The starting design is a 63-residue minibinder that lays two helices against a largely helical surface of its target, a HEPN domain-containing protein from Actinomycetota. Every structure and binding effect described here is predicted by computer, not measured.

Target: MYRLMVRTTNRKYVDRSDSRNLLKKALEARDTMHSELEKGNFNSAASNAVKCAINACNALTVAVSGEISSGKKHEDAAFLLAERVRGKDVKEAENIFRRIVGKKTDIDYGVKLARRGDAESLVRFADEFLGWVESRMPPEYR

Starting design: MSRAARRFYARFREIRRQLAKQLAAAGGDPSKLSPFMQALLRYYLRELRAFRARMRREARRRQ

Folding the sequences together gives this model.
Amino acid sequence: MYRLMVRTTNRKYVDRSDSRNLLKKALEARDTMHSELEKGNFNSAASNAVKCAINACNALTVAVSGEISSGKKHEDAAFLLAERVRGKDVKEAENIFRRIVGKKTDIDYGVKLARRGDAESLVRFADEFLGWVESRMPPEYR
Amino acid sequence: MSRAARRFYARFREIRRQLAKQLAAAGGDPSKLSPFMQALLRYYLRELRAFRARMRREARRRQ
């Protein structure tokens, strides 16, 4: 007897207008990551770059479908992004997002300090990802 | 420079830098950019156009 394997993504439904709050959080993290980078606080800059990307990704999926990932795995947010947002540009955006959030465990729990190059790279990727999110945001939620 | 102008240019500083870098590498040909970078370019140009229009309206009100 065969069993069909059902894959589910951890997600929940929220009001699409909550996208504006999530975008505001992403923009605040963006300002902080640049300020911290300028001060030489590379761990804080890196942490805020990750926060910026997560909030930006969630803002977009909420705006598009009223869905937000609800699990601890940022892979769930990446899957939801790729599932709900269409276009030739989406695969690169998903890859950038996965690269940024893939550093979260090292940033949060690792024993080594982020270096200038690490922080600069993450801040640059987070700026690009947030800009892309803004480019895809429906006008009513910008 | 106005506060609005400083906020606009600061907001897009890194995006402008990356677009300029990628366009230079592409010999100035935007069609050679990745689809992701093309989306960023379109977005930046749209925002720049909106910003310039806003500045023109503000300048007329000050005369």

On the binder's second helix, P35, F36, A39, L40 and Y43 cover the target's K88 to I96 and E128 to S135 stretches, while S34, in the preceding loop, hydrogen-bonds to target E92. On the first helix, R11 pairs with target E134 and Q18 rests on target E128. This design is the first incumbent, the best so far, on which substitutions are made. Substituted residues always belong to the binder, and their partners to the target.

## Design 1: L40Y

L40 lies against E128, G131 and W132. In simulations of the complex, the L40Y variant is predicted to bind far less favorably than the incumbent. No reliable binding mode emerges. The shallow surface over G131 probably accommodates leucine but not a long, rigid phenol.

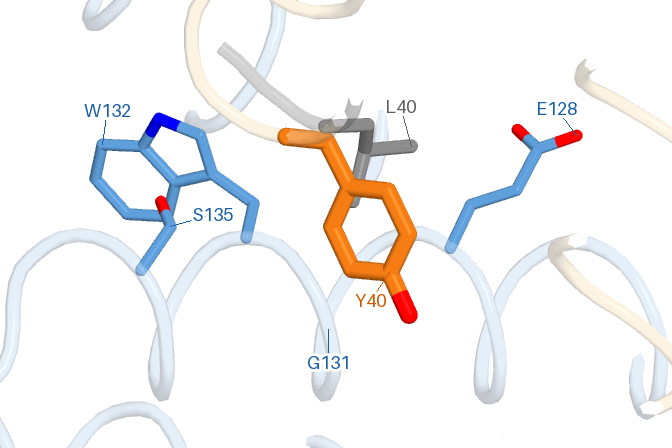
L40Y beside E128, G131, W132 and S135, with the old side chain gray, the new one orange and target residues blue. Dashes in these pictures mark polar contacts in a single prediction; the discussion ignores those that don't recur across predictions.

## Design 2: L40N+Y43R+R46H

Besides replacing L40, this design changes Y43, which covers G131, E134 and S135, and R46, which sits near the like-charged R142. The variant's predicted affinity sinks below the incumbent's. N40 hydrogen-bonds to the backbone of E128 and W132, R43 forms a salt bridge with E134, and H46 makes no lasting contact. The new polar bonds may not repay the lost nonpolar surface.

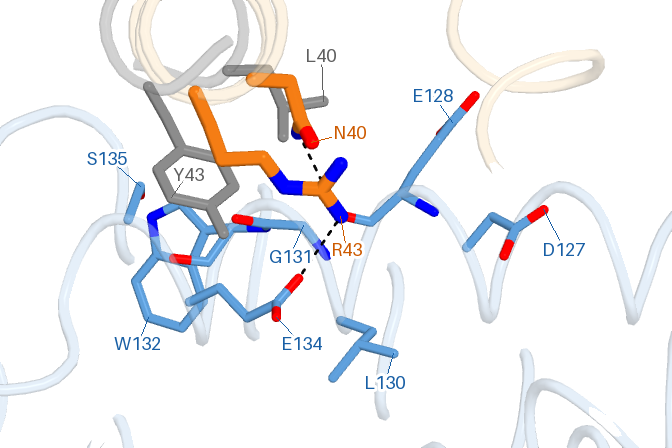
Y43R and L40N near E128, G131, W132 and E134.

## Design 3: Q18W

Q18 rests on E128. Q18W yields a binder predicted to grip the target less firmly than the incumbent. The indole lies against R124 instead, and binder Y43 loses touch with G131, suggesting that the bulky ring disturbs the fit further along.

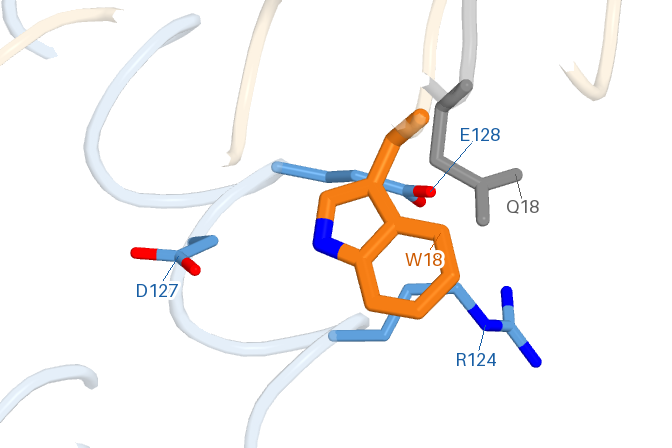
Q18W with R124, D127 and E128.

## Design 4: F36K+L40A

F36 nestles among E92, A93, I96, E128 and W132, the last two shared with L40. F36K+L40A makes for a far worse binder in the model. The complex has no dependable arrangement. Putting a charge in a largely nonpolar pocket while trimming its neighbor plausibly empties the interface's core.

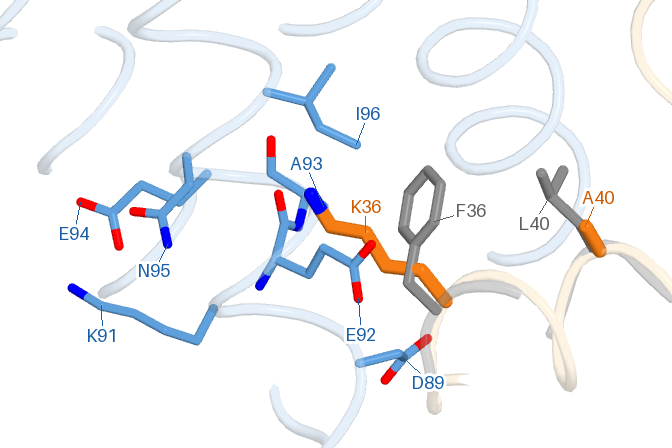
F36K and L40A, laid onto the earlier design's pose, near E92, A93 and I96.

## Design 5: A10G+R11Q+F36L

A10 grazes R30, R11 pairs with E134, and F36 fills its pocket. In simulations, this variant is expected to bind far less favorably than the incumbent. Again its placement is uncertain. Helix-loosening glycine, the removed charge and the missing aromatic ring could each contribute.

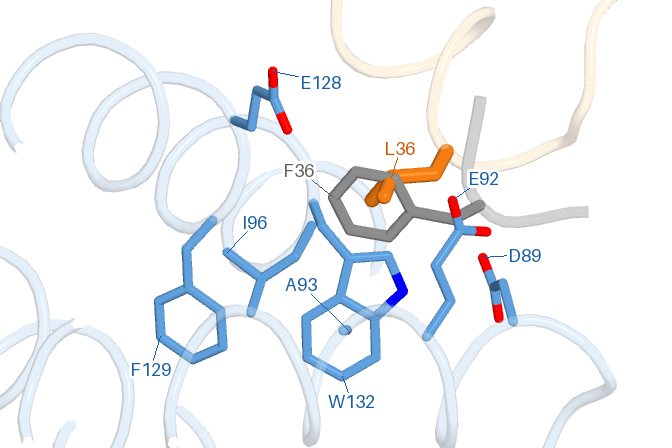
F36L among E92, A93, I96, E128 and W132.

## Design 6: E14I

E14 only brushes H34 and D127. The E14I variant's predicted affinity rises above the incumbent's, and it becomes the new incumbent. I14 settles against H34, R124 and D127, and binder Q18 gains a hydrogen bond to E128. The substitution probably helps by removing a negative charge near D127 and by covering a ring and side-chain stems: even charged residues offer nonpolar surface.

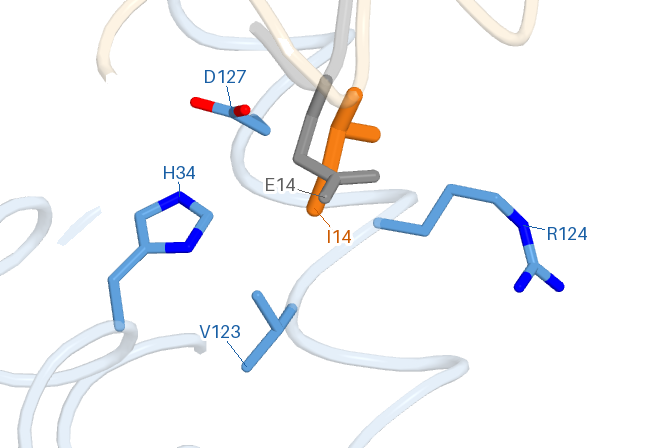
E14I with H34, V123, R124 and D127.

## Design 7: A39P+R46N

In the incumbent, A39 lightly touches D89, W132 and S135, and R46 remains near R142. A39P+R46N yields a binder expected to hold the target less firmly. P39 meets D89, N46 has no stable partner, and binder L40 loses E128. Proline, lacking a backbone amide hydrogen, may distort the helix enough to outweigh any relief of repulsion.

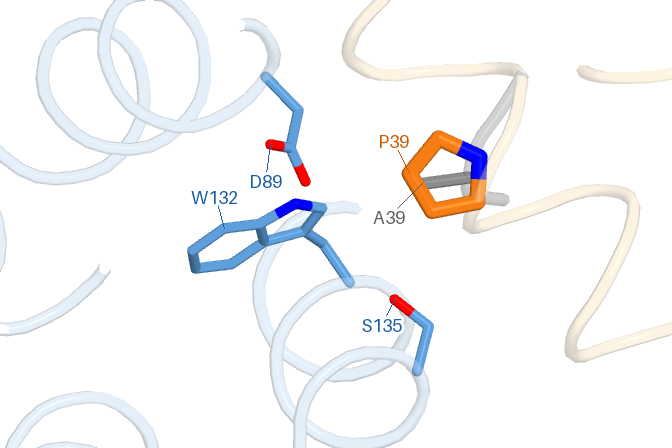
A39P near D89, W132 and S135.

## Design 8: F12Y+Y43Q

F12 skims R30, while Y43 covers G131, E134 and S135 and now hydrogen-bonds to E134. F12Y+Y43Q makes for a better predicted binder, and both substitutions are carried forward. Y12 still only skims R30, and Q43 lies against E134 and S135. These contacts do not explain the gain, and neither substitution can be credited alone.

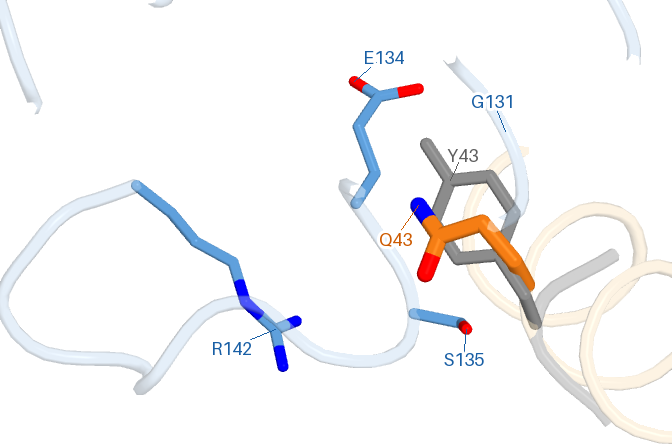
Y43Q with G131, E134, S135 and R142.

## Design 9: Q18L+A39L

Q18 leans on R124 and hydrogen-bonds to E128, while A39 has only its glancing contacts. In simulations, the variant is predicted to bind far less favorably than the incumbent. The binder shifts: L18 moves to G131, L39 meets D89 and E92, and binder I14 leaves H34 for E134. The added bulk at position 39, the lost hydrogen bond, or both may push the helices out of register.

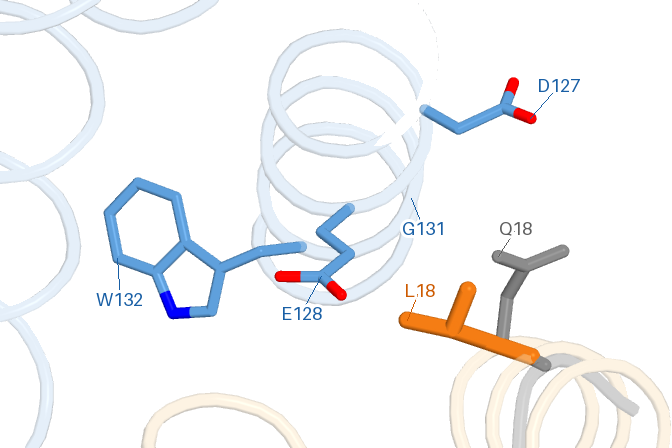
Q18L near D127, E128, G131 and W132, with the old binder laid onto the new pose.

## Design 10: L40V

L40 now contacts E128 and G131. The L40V variant's computed affinity falls far below the incumbent's. The binder adopts a different orientation, with V40 against I96. Valine is shorter, branches next to the backbone and favors helices less. Taken with L40Y, this suggests that the site needs leucine's shape as well as its nonpolar character.

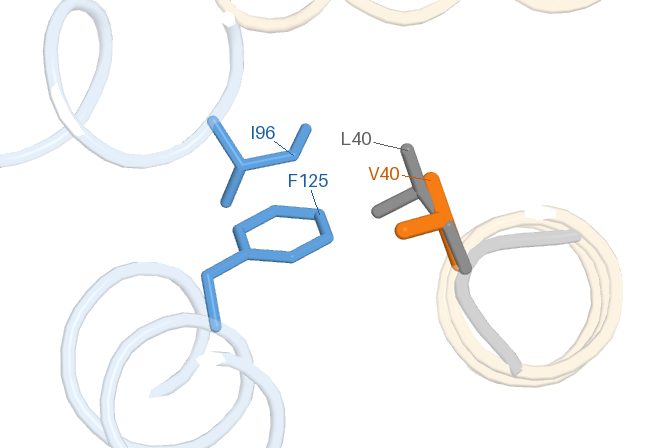
L40V near I96 and F125, with the old binder laid onto the new pose.

## Design 11: Q18A+Q43F

Q18 engages R124 and E128, and Q43 lies on E134 and S135. Q18A+Q43F yields a binder predicted to grip about as firmly as the incumbent, which stays. A18 hardly reaches E128, but F43 adds G131, and binder R46 hydrogen-bonds to the backbone of E134. Gains and losses may cancel, or both positions may simply tolerate these residues.

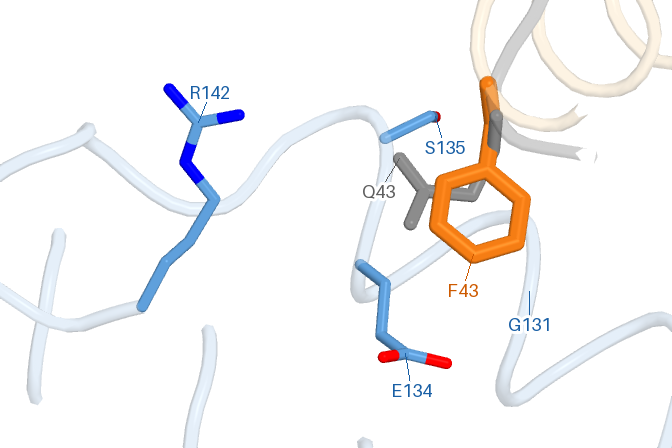
Q43F with G131, E134, S135 and R142.

## Design 12: F36V

F36 spans E92, A93, I96, E128 and W132. F36V makes for a far worse binder in the model. V36 keeps E92, A93 and W132, and adds D89 and a backbone hydrogen bond to E92, but loses I96 and E128. Valine seems too small for the pocket that the ring fills.

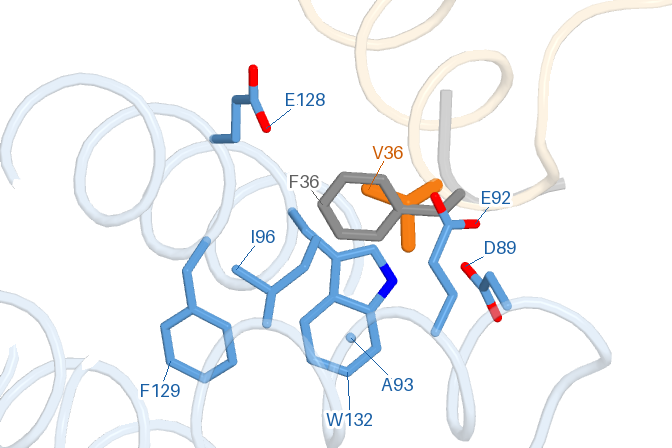
F36V among D89, E92, A93, I96, E128 and W132.

## Design 13: R11L+I15L+A39S

In the incumbent, R11 presses against the like-charged R30, I15 touches D127, and A39 grazes D89, W132 and S135. In simulations, the variant is predicted to bind more favorably, so it takes over with all three substitutions. L11 covers R30 and H34, L15 spans D127 and E128, and S39 hydrogen-bonds to D89. Elsewhere, binder Y12 hydrogen-bonds to R30 and binder R13 pairs with E38. Relieved repulsion, closer packing and a small hydroxyl facing a carboxylate may all help.

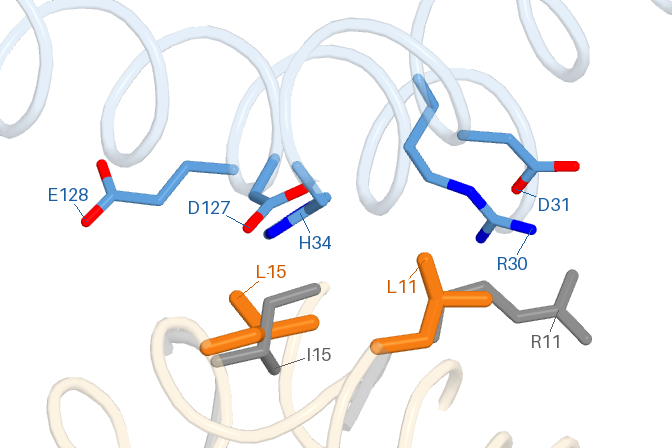
R11L and I15L with R30, H34, D127 and E128.

## Design 14: I14L+L15Y+Q18E

I14 contacts H34 and R124, L15 contacts D127 and E128, and Q18 engages R124 and E128. The variant's predicted affinity drops far below the incumbent's. No trustworthy complex results. E18 would set one carboxylate against another at E128, and Y15 may crowd the surface, though the causes cannot be separated.

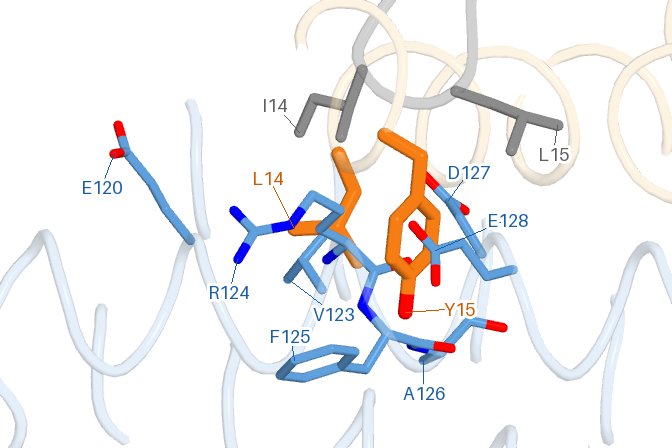
I14L and L15Y, laid onto the earlier design's pose, near R124, D127 and E128.

## Design 15: A4E+L11R+S39M

A4 has no regular partner, L11 covers R30 and H34, and S39 bonds to D89. A4E+L11R+S39M yields a binder expected to grip far less firmly than the incumbent. E4 stays unengaged, R11 ends up beside another arginine, R142, and M39 touches D89 without the hydrogen bond. Binder Y12 loses R30, and L15 loses D127. Restored charge and extra bulk probably unseat the first helix between them.

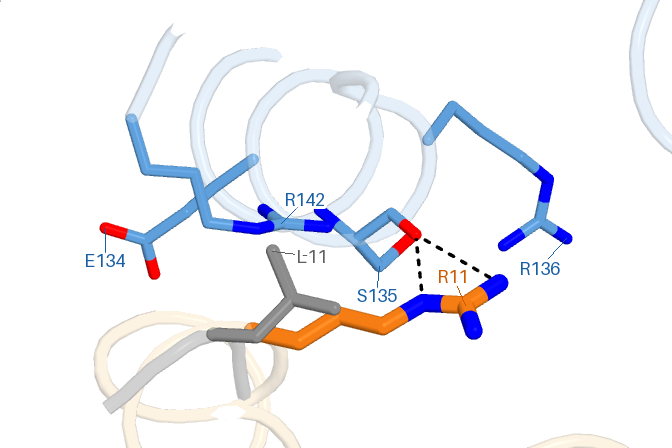
L11R near E134, S135 and R142, with the old binder laid onto the new pose.

## Design 16: L15Y+F36L

L15 lies across D127 and E128, and F36 occupies its pocket. L15Y+F36L makes for a far worse predicted binder. The binder sits differently, with Y15 disengaged and L36 keeping most of the pocket but trading E128 for D89. Leucine may fill the space less well than a flat ring, though tyrosine could share the blame.

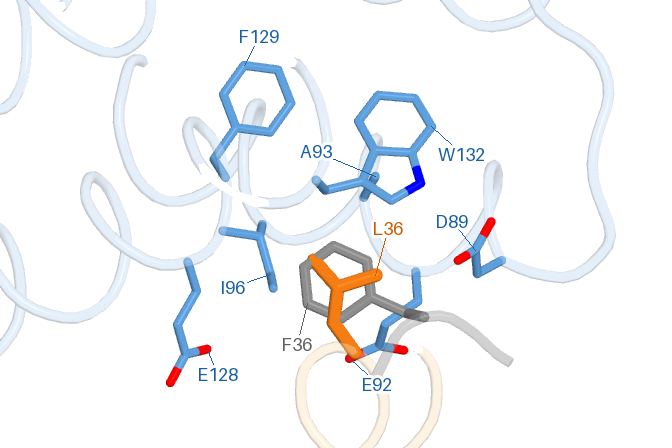
F36L among D89, E92, A93, I96, E128 and W132.

## Design 17: L11W+L40Q

L11 covers R30 and H34, and L40 covers E128 and G131. In simulations, the variant is expected to bind far less favorably than the incumbent. Its position on the target is unresolved. A polar amide at position 40 is a likely liability, and tryptophan may be too large at position 11.

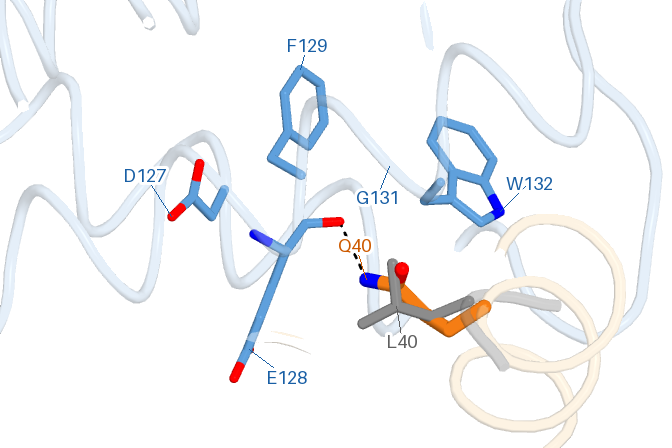
L40Q near E128, G131 and W132.

## What the target favors

Design 13 is the best overall. It carries R11L+F12Y+E14I+I15L+A39S+Y43Q and is predicted to bind far better than the starting design, with a confidently modelled interface.

Final design: MSRAARRFYALYRILRRQLAKQLAAAGGDPSKLSPFMQSLLRQYLRELRAFRARMRREARRRQ

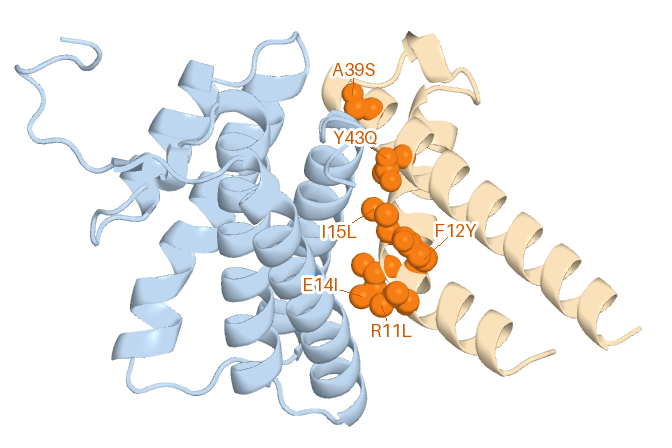
The whole final complex, with the target pale blue, the binder pale orange and side chains that differ from the start as orange spheres.

The predictions favor a nonpolar core on the binder's second helix: phenylalanine at position 36, between target A93, I96 and W132, and leucine at 40, over target G131. Every design that replaces either fares worse. On the first helix, they favor medium-sized aliphatic residues at 11, 14 and 15, covering target R30, H34, R124, D127 and E128, although only I14 is shown to help by itself.

Around these, the favored design uses neutral hydrogen-bonding side chains: Y12 toward target R30, Q18 toward E128, a compact S39 toward D89, and Q43 toward S135. Positions 18 and 43 allow some latitude, since alanine and phenylalanine together leave predicted binding about level.

The predictions disfavor an acid at 14 and tryptophan at 18. On the weaker evidence of combined substitutions, they also argue against arginine at 11, tyrosine at 15, an acid at 18, and proline or large side chains at 39. Although this target surface is rich in charges, the models suggest that a close nonpolar fit, edged with hydrogen bonds and with little repulsion between like charges, suits it best.